# Tuning a Minibinder Against a MarR Family Regulator

The target is a MarR family transcriptional regulator from Actinomycetes, and the sequence used here may cover just one domain. Its binding site is mostly helical, with a short loop and a hydrophobic patch bordered by charged side chains.

Target sequence: MNGDAPTSLAVRLRQAEAAIRGRLLPVLVEHGLSMEHWRIVAVVDDHPGIGMSSVAAAAVVPAATLTRHMDKLVELGLVVRHVDPADRRRVVVALSPRGRDLAALLRAEERLAAHPAALEVTGADTHLQVTG

Starting minibinder, 90 residues: SLEEEFQALFEEVEADDLSPEDRRRALRALLRRMIRVLAQKPQDEEIPEDLAEFKARAREVMQNPEARRERRKLFRFFLRVLRRAQRAAQ

This is the structural model for those sequences.
Amino acid sequence: MNGDAPTSLAVRLRQAEAAIRGRLLPVLVEHGLSMEHWRIVAVVDDHPGIGMSSVAAAAVVPAATLTRHMDKLVELGLVVRHVDPADRRRVVVALSPRGRDLAALLRAEERLAAHPAALEVTGADTHLQVTG
Amino acid sequence: SLEEEFQALFEEVEADDLSPEDRRRALRALLRRMIRVLAQKPQDEEIPEDLAEFKARAREVMQNPEARRERRKLFRFFLRVLRRAQRAAQ
């Protein structure tokens, strides 16, 4: 068995995304969420206090849909939104405690999806310490 | 709206690139959420009977989760029940 990825990185990334989506989807659907919602939650988890204007690009979601998605995440109690005390034109977001718990669950599921291309993309080769 | 939200979730479950195992798990999760939503409706006698019928049909669909036609029929029935429940809450 030679399970080597195709020569195209683009194909390998699509395969990795499909594997991750298949693993995460049951959990996401149970909470009424899509993969786009997860990407937003993951970005906010990584960058508490990120400005709304930065979230769409960072989460790789269409800017036109960001407000609707964020409204749902706030309604579900997963994200908290407020005005930046340092700049009143700026709206910033962070996960609530419930949002952080859900993010932890989804990250654990994501790690279990362990596709070779997903490991390359996540920097597993650069962070993996194989001493053990 | 709630109907739009379930339409989007159903489309995720219908995705062509899901393995049969992944689709089965996602479909089960979707059906559980549908049941939970229907169970939270007002105390209308029509809704309890629709919920019982929905549960029975859901069990049948789970016997062969790859049958696309049966998944879609169940989803259409869900939407009818959901709309009835929303009218009853008004």

At the start, the binder's Leu9, Glu12, Leu18, Ala26, Ala29 and Leu30 cover the patch formed by target Leu25, Pro26 and Val29. Binder Glu5 and Asp17 form salt bridges with target Lys72 and Arg21, respectively.

Each step makes one or more replacements in the incumbent, the best design so far. All structures and outcomes here are computed, and none comes from an assay.

## 1. Glu5→Asp

What does Glu5→Asp do to the predicted strength of the complex?

Prediction: Nothing notable, so the starting design remains the incumbent.

The shorter acid in helix 1 keeps the salt bridge to target Lys72 and no longer sits near the like charge of target Glu75. Any relief from repulsion seems too small to matter.

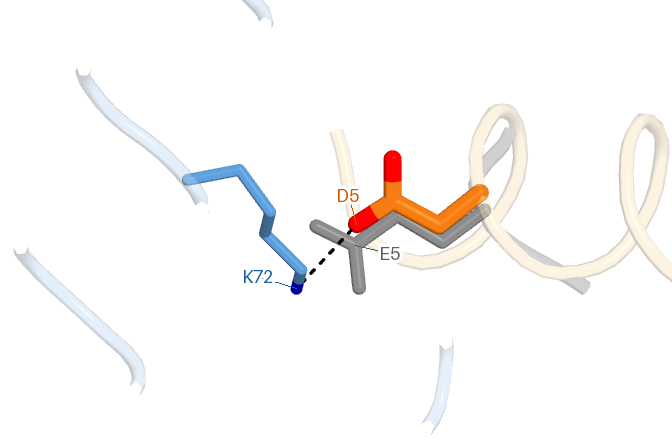
Glu5→Asp beside target Lys72, with the old side chain in gray, the new one in orange and the target residue in blue. Throughout, dashed lines are the polar contacts of just the one model drawn; the description keeps to bonds found in a majority of the models.

## 2. Arg33→Pro

What is the expected effect of Arg33→Pro on binding?

Prediction: It is expected to diminish binding greatly, and the incumbent stays.

Binder Arg33, in helix 2, hydrogen-bonds to the backbone of target Glu30 and rests against target Gly32. With proline, the binder cannot be placed reliably. Proline lacks a backbone amide hydrogen, so it may disrupt the helix as well as remove those contacts.

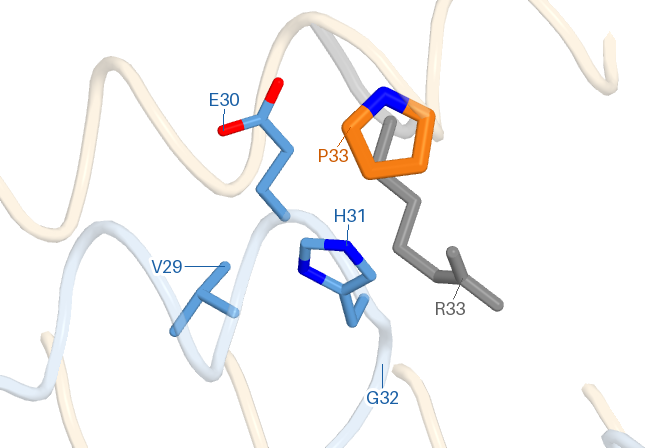
Arg33→Pro overlaid on the incumbent's pose, near target Val29, Glu30, His31 and Gly32.

## 3. Leu9→Glu and Arg25→Glu

Is the variant with Leu9→Glu and Arg25→Glu predicted to be a stronger binder?

Prediction: No, it is modelled as far weaker, and neither replacement is kept.

Binder Leu9 lies against target Val29 and Gly32, while binder Arg25 touches target Pro26 near the positive Arg23. The variant has no dependable bound arrangement. Burying a charge in place of Leu9 is a plausible cause, though the replacements are not tested separately.

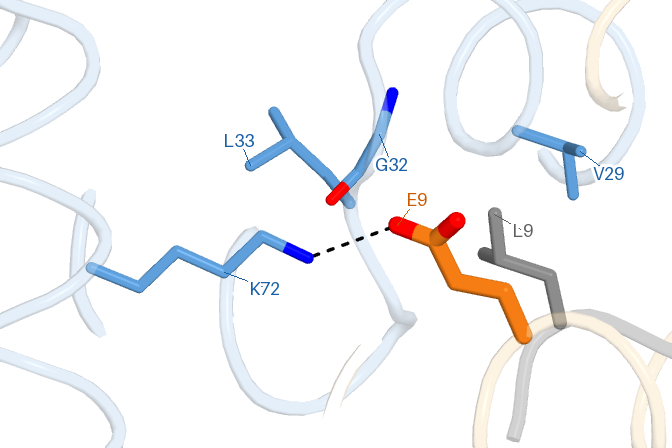
Leu9→Glu with target Val29, Gly32, Leu33 and Lys72.

## 4. Lys41→Tyr and Ile47→Leu

Would Lys41→Tyr and Ile47→Leu strengthen the binder's modelled grip?

Prediction: No, computed binding stays roughly where it was, and the incumbent holds.

Binder position 41 is in a loop and position 47 is in helix 3. Neither makes lasting contact with the target before or after, which probably explains the indifference.

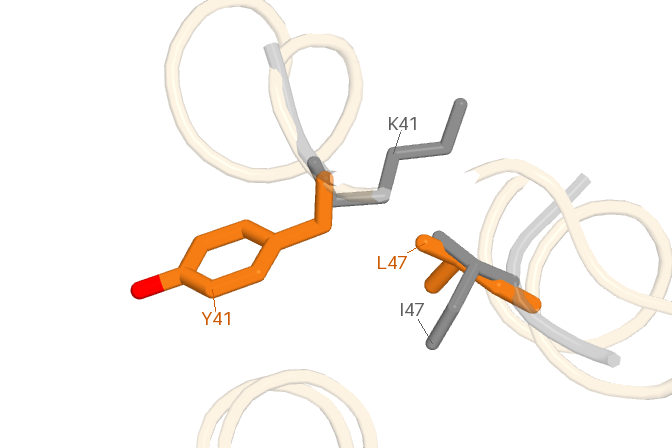
Lys41→Tyr and Ile47→Leu, with no target residue close enough to draw.

## 5. Ala8→Glu

What does Ala8→Glu do to the computed strength of the complex?

Prediction: It strengthens it, and this variant becomes the incumbent.

Binder Ala8, in helix 1, has no consistent partner. Glutamate reaches far enough to nestle against target Ser34, hydrogen-bond to it and form a salt bridge with target Arg68. These gains appear to outweigh the nearby negative charge of target Glu36.

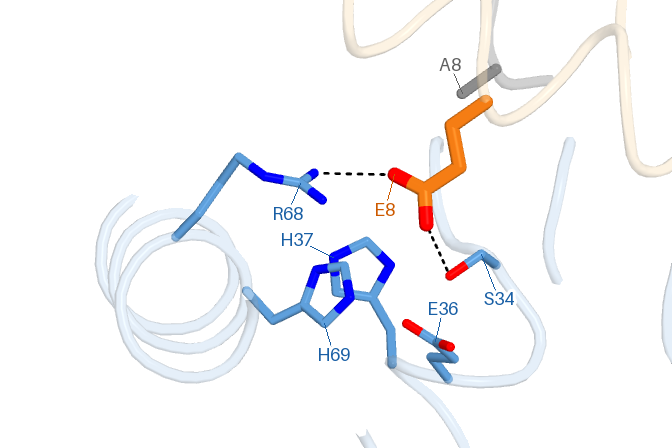
Ala8→Glu among target Ser34, Glu36, His37, Arg68 and His69.

## 6. Glu5→Trp and Arg33→Ser

What effect are Glu5→Trp and Arg33→Ser expected to have on binding?

Prediction: They are expected to diminish it sharply, so both are dropped.

No trustworthy pose emerges. Tryptophan cannot reproduce the salt bridge to target Lys72, and serine is probably too short to reach the backbone of target Glu30 as arginine does. Either loss could contribute.

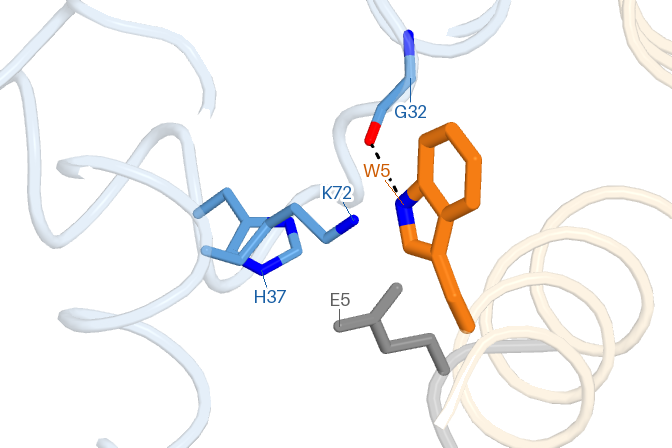
Glu5→Trp with target Gly32, His37 and Lys72.

## 7. Glu12→Ser and Asp17→Glu

Do Glu12→Ser and Asp17→Glu make a stronger predicted binder?

Prediction: No, a weaker one, and the incumbent is unchanged.

In the incumbent, binder Glu12 lies against target Leu25 and Ser34 and hydrogen-bonds to the backbone of target Met35. Serine keeps only the Leu25 contact. In the binder's loop, glutamate at position 17 preserves the salt bridge to target Arg21 but loses touch with target Ala18. Side-chain length may matter at either position.

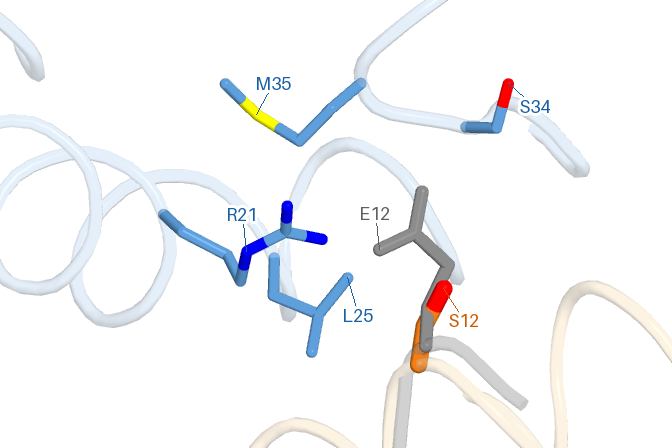
Glu12→Ser with target Arg21, Leu25, Ser34 and Met35.

## 8. Leu18→Thr

Would Leu18→Thr tighten the predicted grip on the target?

Prediction: No, it weakens the modelled grip, so Leu18 stays.

This binder loop residue trades hydrophobic contact with target Leu25 for a hydrogen bond to target Arg21. Binder Glu8 also loses its hydrogen bond and packing with target Ser34. The new polar contact apparently fails to repay those losses.

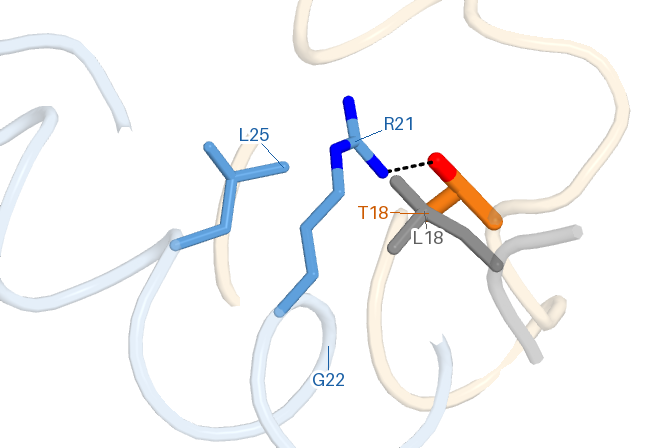
Leu18→Thr beside target Arg21, Gly22 and Leu25.

## 9. Asp17→Lys and Leu30→Ala

What do Asp17→Lys and Leu30→Ala do to the predicted strength of the complex?

Prediction: They weaken it severely, and neither is carried forward.

The variant cannot be positioned on the target with confidence. Lysine would put a positive charge beside target Arg21, the aspartate's former partner, while alanine removes most of a side chain that covers target Val29. Both look costly, but their shares are unknown.

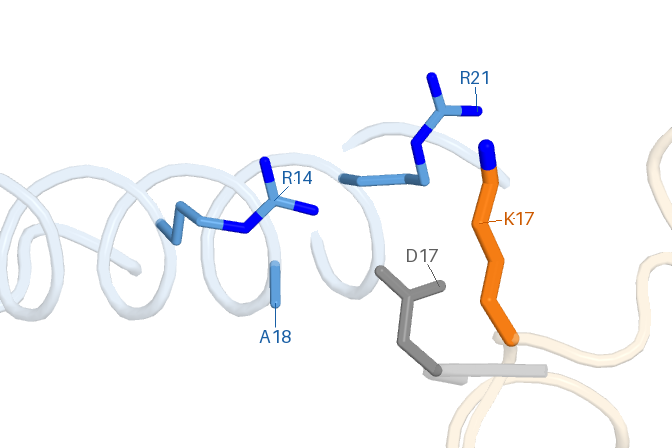
Asp17→Lys with target Arg14, Ala18 and Arg21.

## 10. Glu5→Asp and Arg33→His

What is the expected effect of combining Glu5→Asp with Arg33→His?

Prediction: The pair is expected to enhance binding, and both join Glu8 in the incumbent.

Binder Asp5 now forms salt bridges with target Arg68 and Lys72 and avoids target Glu75. Binder His33 stays against target Gly32 but gives up the backbone hydrogen bond to target Glu30. Elsewhere, binder Glu4 meets target Arg68, and binder Glu8 gains packing and a hydrogen bond with target His69, while binder Ala26 eases away from target Leu25.

Helix 1 seems better seated. Glu5→Asp alone changes little in step 1, but that design lacks Glu8, so histidine cannot take sole credit.

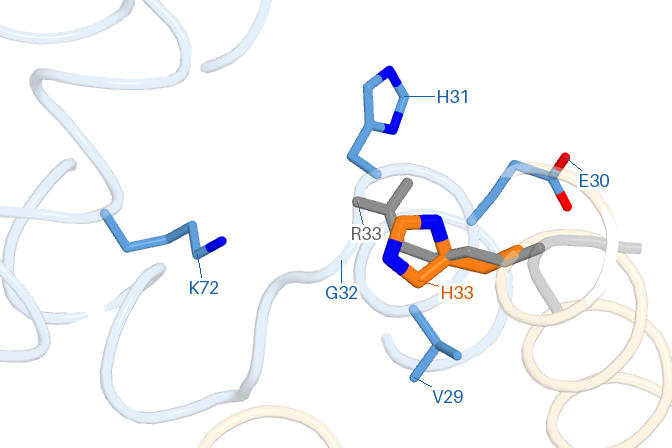
Arg33→His with target Val29, Glu30, His31, Gly32 and Lys72.

## 11. Leu2→Glu and Ala26→Ile

Is the variant with Leu2→Glu and Ala26→Ile modelled as a stronger binder?

Prediction: Yes, stronger, and it becomes the incumbent.

Binder Ala26 only grazes the hydrophobic patch, whereas isoleucine settles onto target Leu25 and Pro26. Binder position 2 loses its faint contact with target Lys72. There are other shifts: binder Glu12 loses a salt bridge to target Arg21, binder Leu18 leaves target Leu25, and binder Asp17 approaches the like charge of target Glu17.

Better filling of the patch is the likeliest explanation, although Ala26→Ile is not tested alone.

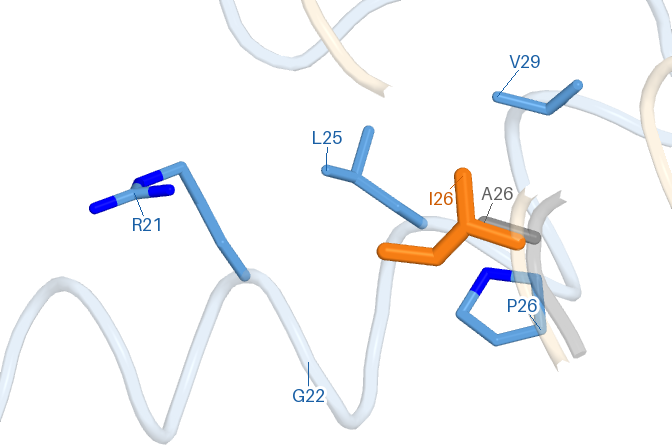
Ala26→Ile with target Arg21, Gly22, Leu25, Pro26 and Val29.

## 12. Ile26→Trp

Would Ile26→Trp strengthen the binder's computed hold?

Prediction: No, it weakens it greatly, and Ile26 is retained.

Tryptophan still contacts target Leu25 and Pro26. However, binder Glu12 loses its packing against target Met35, and binder Arg32 parts from target Glu30. Binder Asp17 also moves away from target Glu17, which should help if anything. The bulky ring may push the surfaces out of register, though the contacts only partly explain so large a drop.

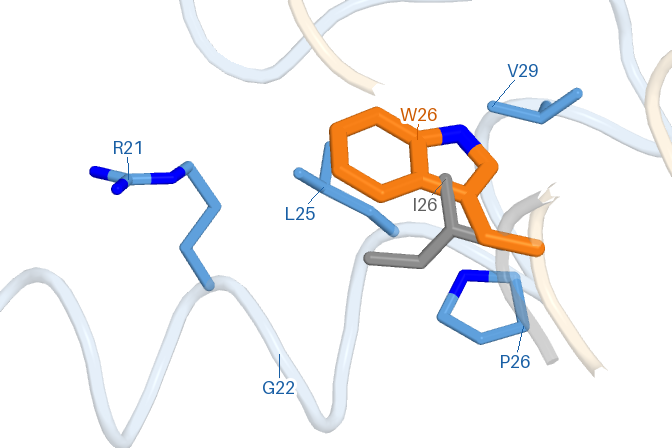
Ile26→Trp with target Arg21, Gly22, Leu25, Pro26 and Val29.

## 13. Ser1→Thr

What does Ser1→Thr do to the modelled strength of the complex?

Prediction: Nothing of note, so Ser1 stays.

Either residue at the binder's amino terminus merely brushes target Arg68. The extra methyl group seems to find nothing useful to cover.

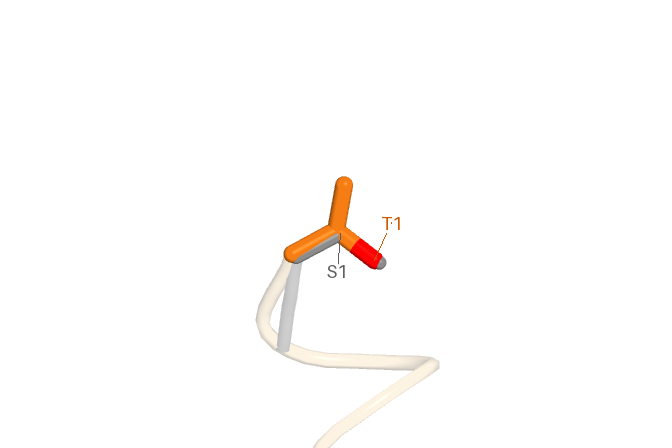
Ser1→Thr, with no target residue near enough to draw.

## 14. Glu8→Leu and Leu18→Phe

How are Glu8→Leu and Leu18→Phe expected to affect binding?

Prediction: They are expected to diminish it, and the incumbent stands.

Leucine at binder position 8 forfeits the hydrogen bonds to target Ser34 and His69 and the salt bridge to target Arg68. Binder Glu4 and Arg25 also lose their packing. In exchange, binder Phe18 spreads over target Arg21, Gly22 and Leu25, where leucine only skims Arg21, and binder His33 reaches target Glu30.

The lost polar network probably outweighs the added packing. The effect of Phe18 alone remains unknown.

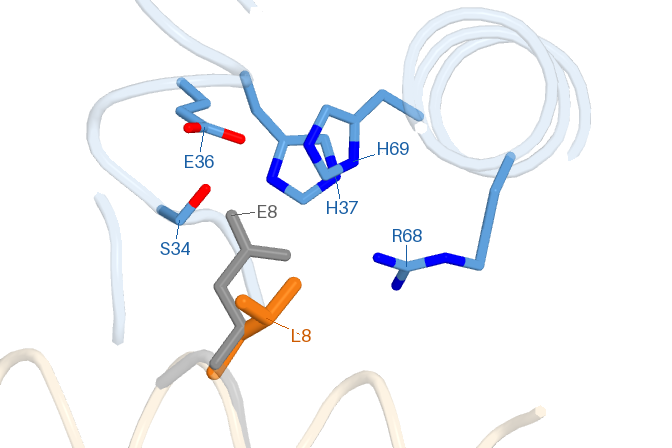
Glu8→Leu among target Ser34, Glu36, His37, Arg68 and His69.

## 15. Ser1→Glu

Is the Ser1→Glu variant predicted to bind more strongly?

Prediction: No, it is computed to bind about as well, and it is not adopted.

An acid could in principle pair with target Arg68, but binder Glu1 makes only the same glancing contact as serine. The chain end may be too mobile to hold a salt bridge.

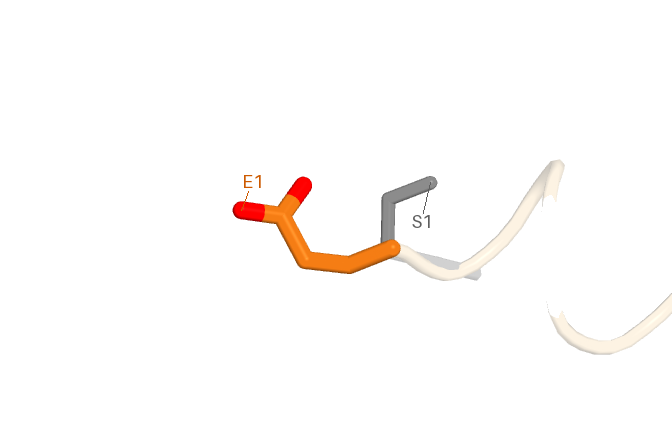
Ser1→Glu, with no target residue within drawing distance.

## 16. Glu4→Leu and Ala29→Val

Would Glu4→Leu and Ala29→Val strengthen the predicted grip?

Prediction: No, they weaken it, and both are set aside.

Binder position 4 leans on target Arg68 either way, though leucine offers no complementary charge. At binder position 29, valine keeps alanine's contacts with target Val29 and Glu30 but loses Pro26. Binder Arg32 also leaves target Glu30, while binder Asp17 gains contact with target Ala18. A branched side chain may fit poorly where the helices approach closely, but either replacement could be responsible.

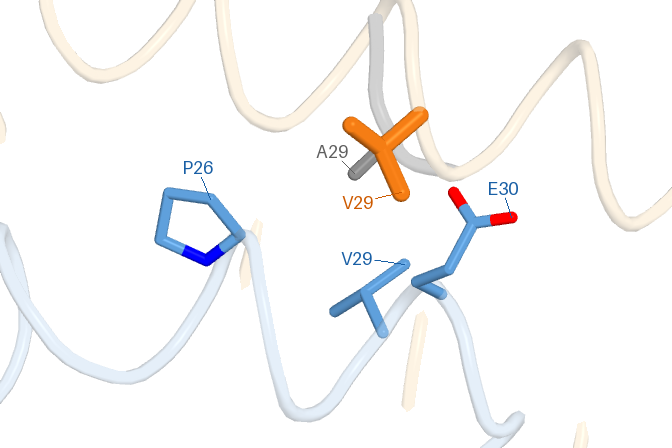
Ala29→Val beside target Pro26, Val29 and Glu30.

## The resulting design

The best design overall comes from step 11 and carries Leu2→Glu, Glu5→Asp, Ala8→Glu, Ala26→Ile and Arg33→His. It is predicted to bind far better than the start, with a confidently modelled interface.

Final sequence: SEEEDFQELFEEVEADDLSPEDRRRILRALLRHMIRVLAQKPQDEEIPEDLAEFKARAREVMQNPEARRERRKLFRFFLRVLRRAQRAAQ

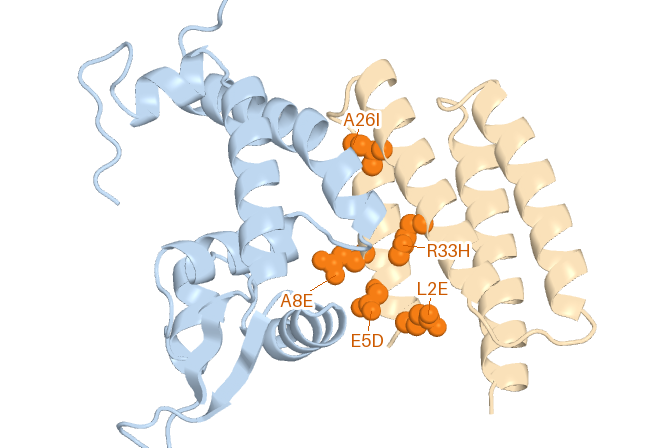
The whole final complex, with the target in pale blue, the binder in pale orange and the side chains that differ from the start as orange spheres.

## What this target wants from a binder

Along binder helix 1, the predictions favor acids. Glu8 has the clearest support, since it helps as a lone replacement, and it ends up engaging target Ser34, Arg68 and His69. Binder Asp5 pairs with target Arg68 and Lys72, and binder Glu12 reaches the backbone of target Met35. In the following loop, binder Asp17 complements target Arg21.

In the middle of the site, they favor nonpolar side chains of fitting size. Binder Leu9 covers the target loop from Gly32 to Ser34, while binder Ile26, Ala29 and Leu30 cover target Leu25, Pro26 and Val29. Farther along helix 2, binder His33 rests on target Gly32, and binder Arg32 and Arg36 engage target Glu30.

The predictions argue directly against proline at binder position 33, tryptophan at 26 and threonine at 18. With less certainty, because the replacements come in pairs, they also discourage charging Leu9, reversing the charge of Asp17, shortening Glu12 or Leu30, enlarging Ala29, and swapping the acids at positions 4, 5 and 8 for hydrophobic residues.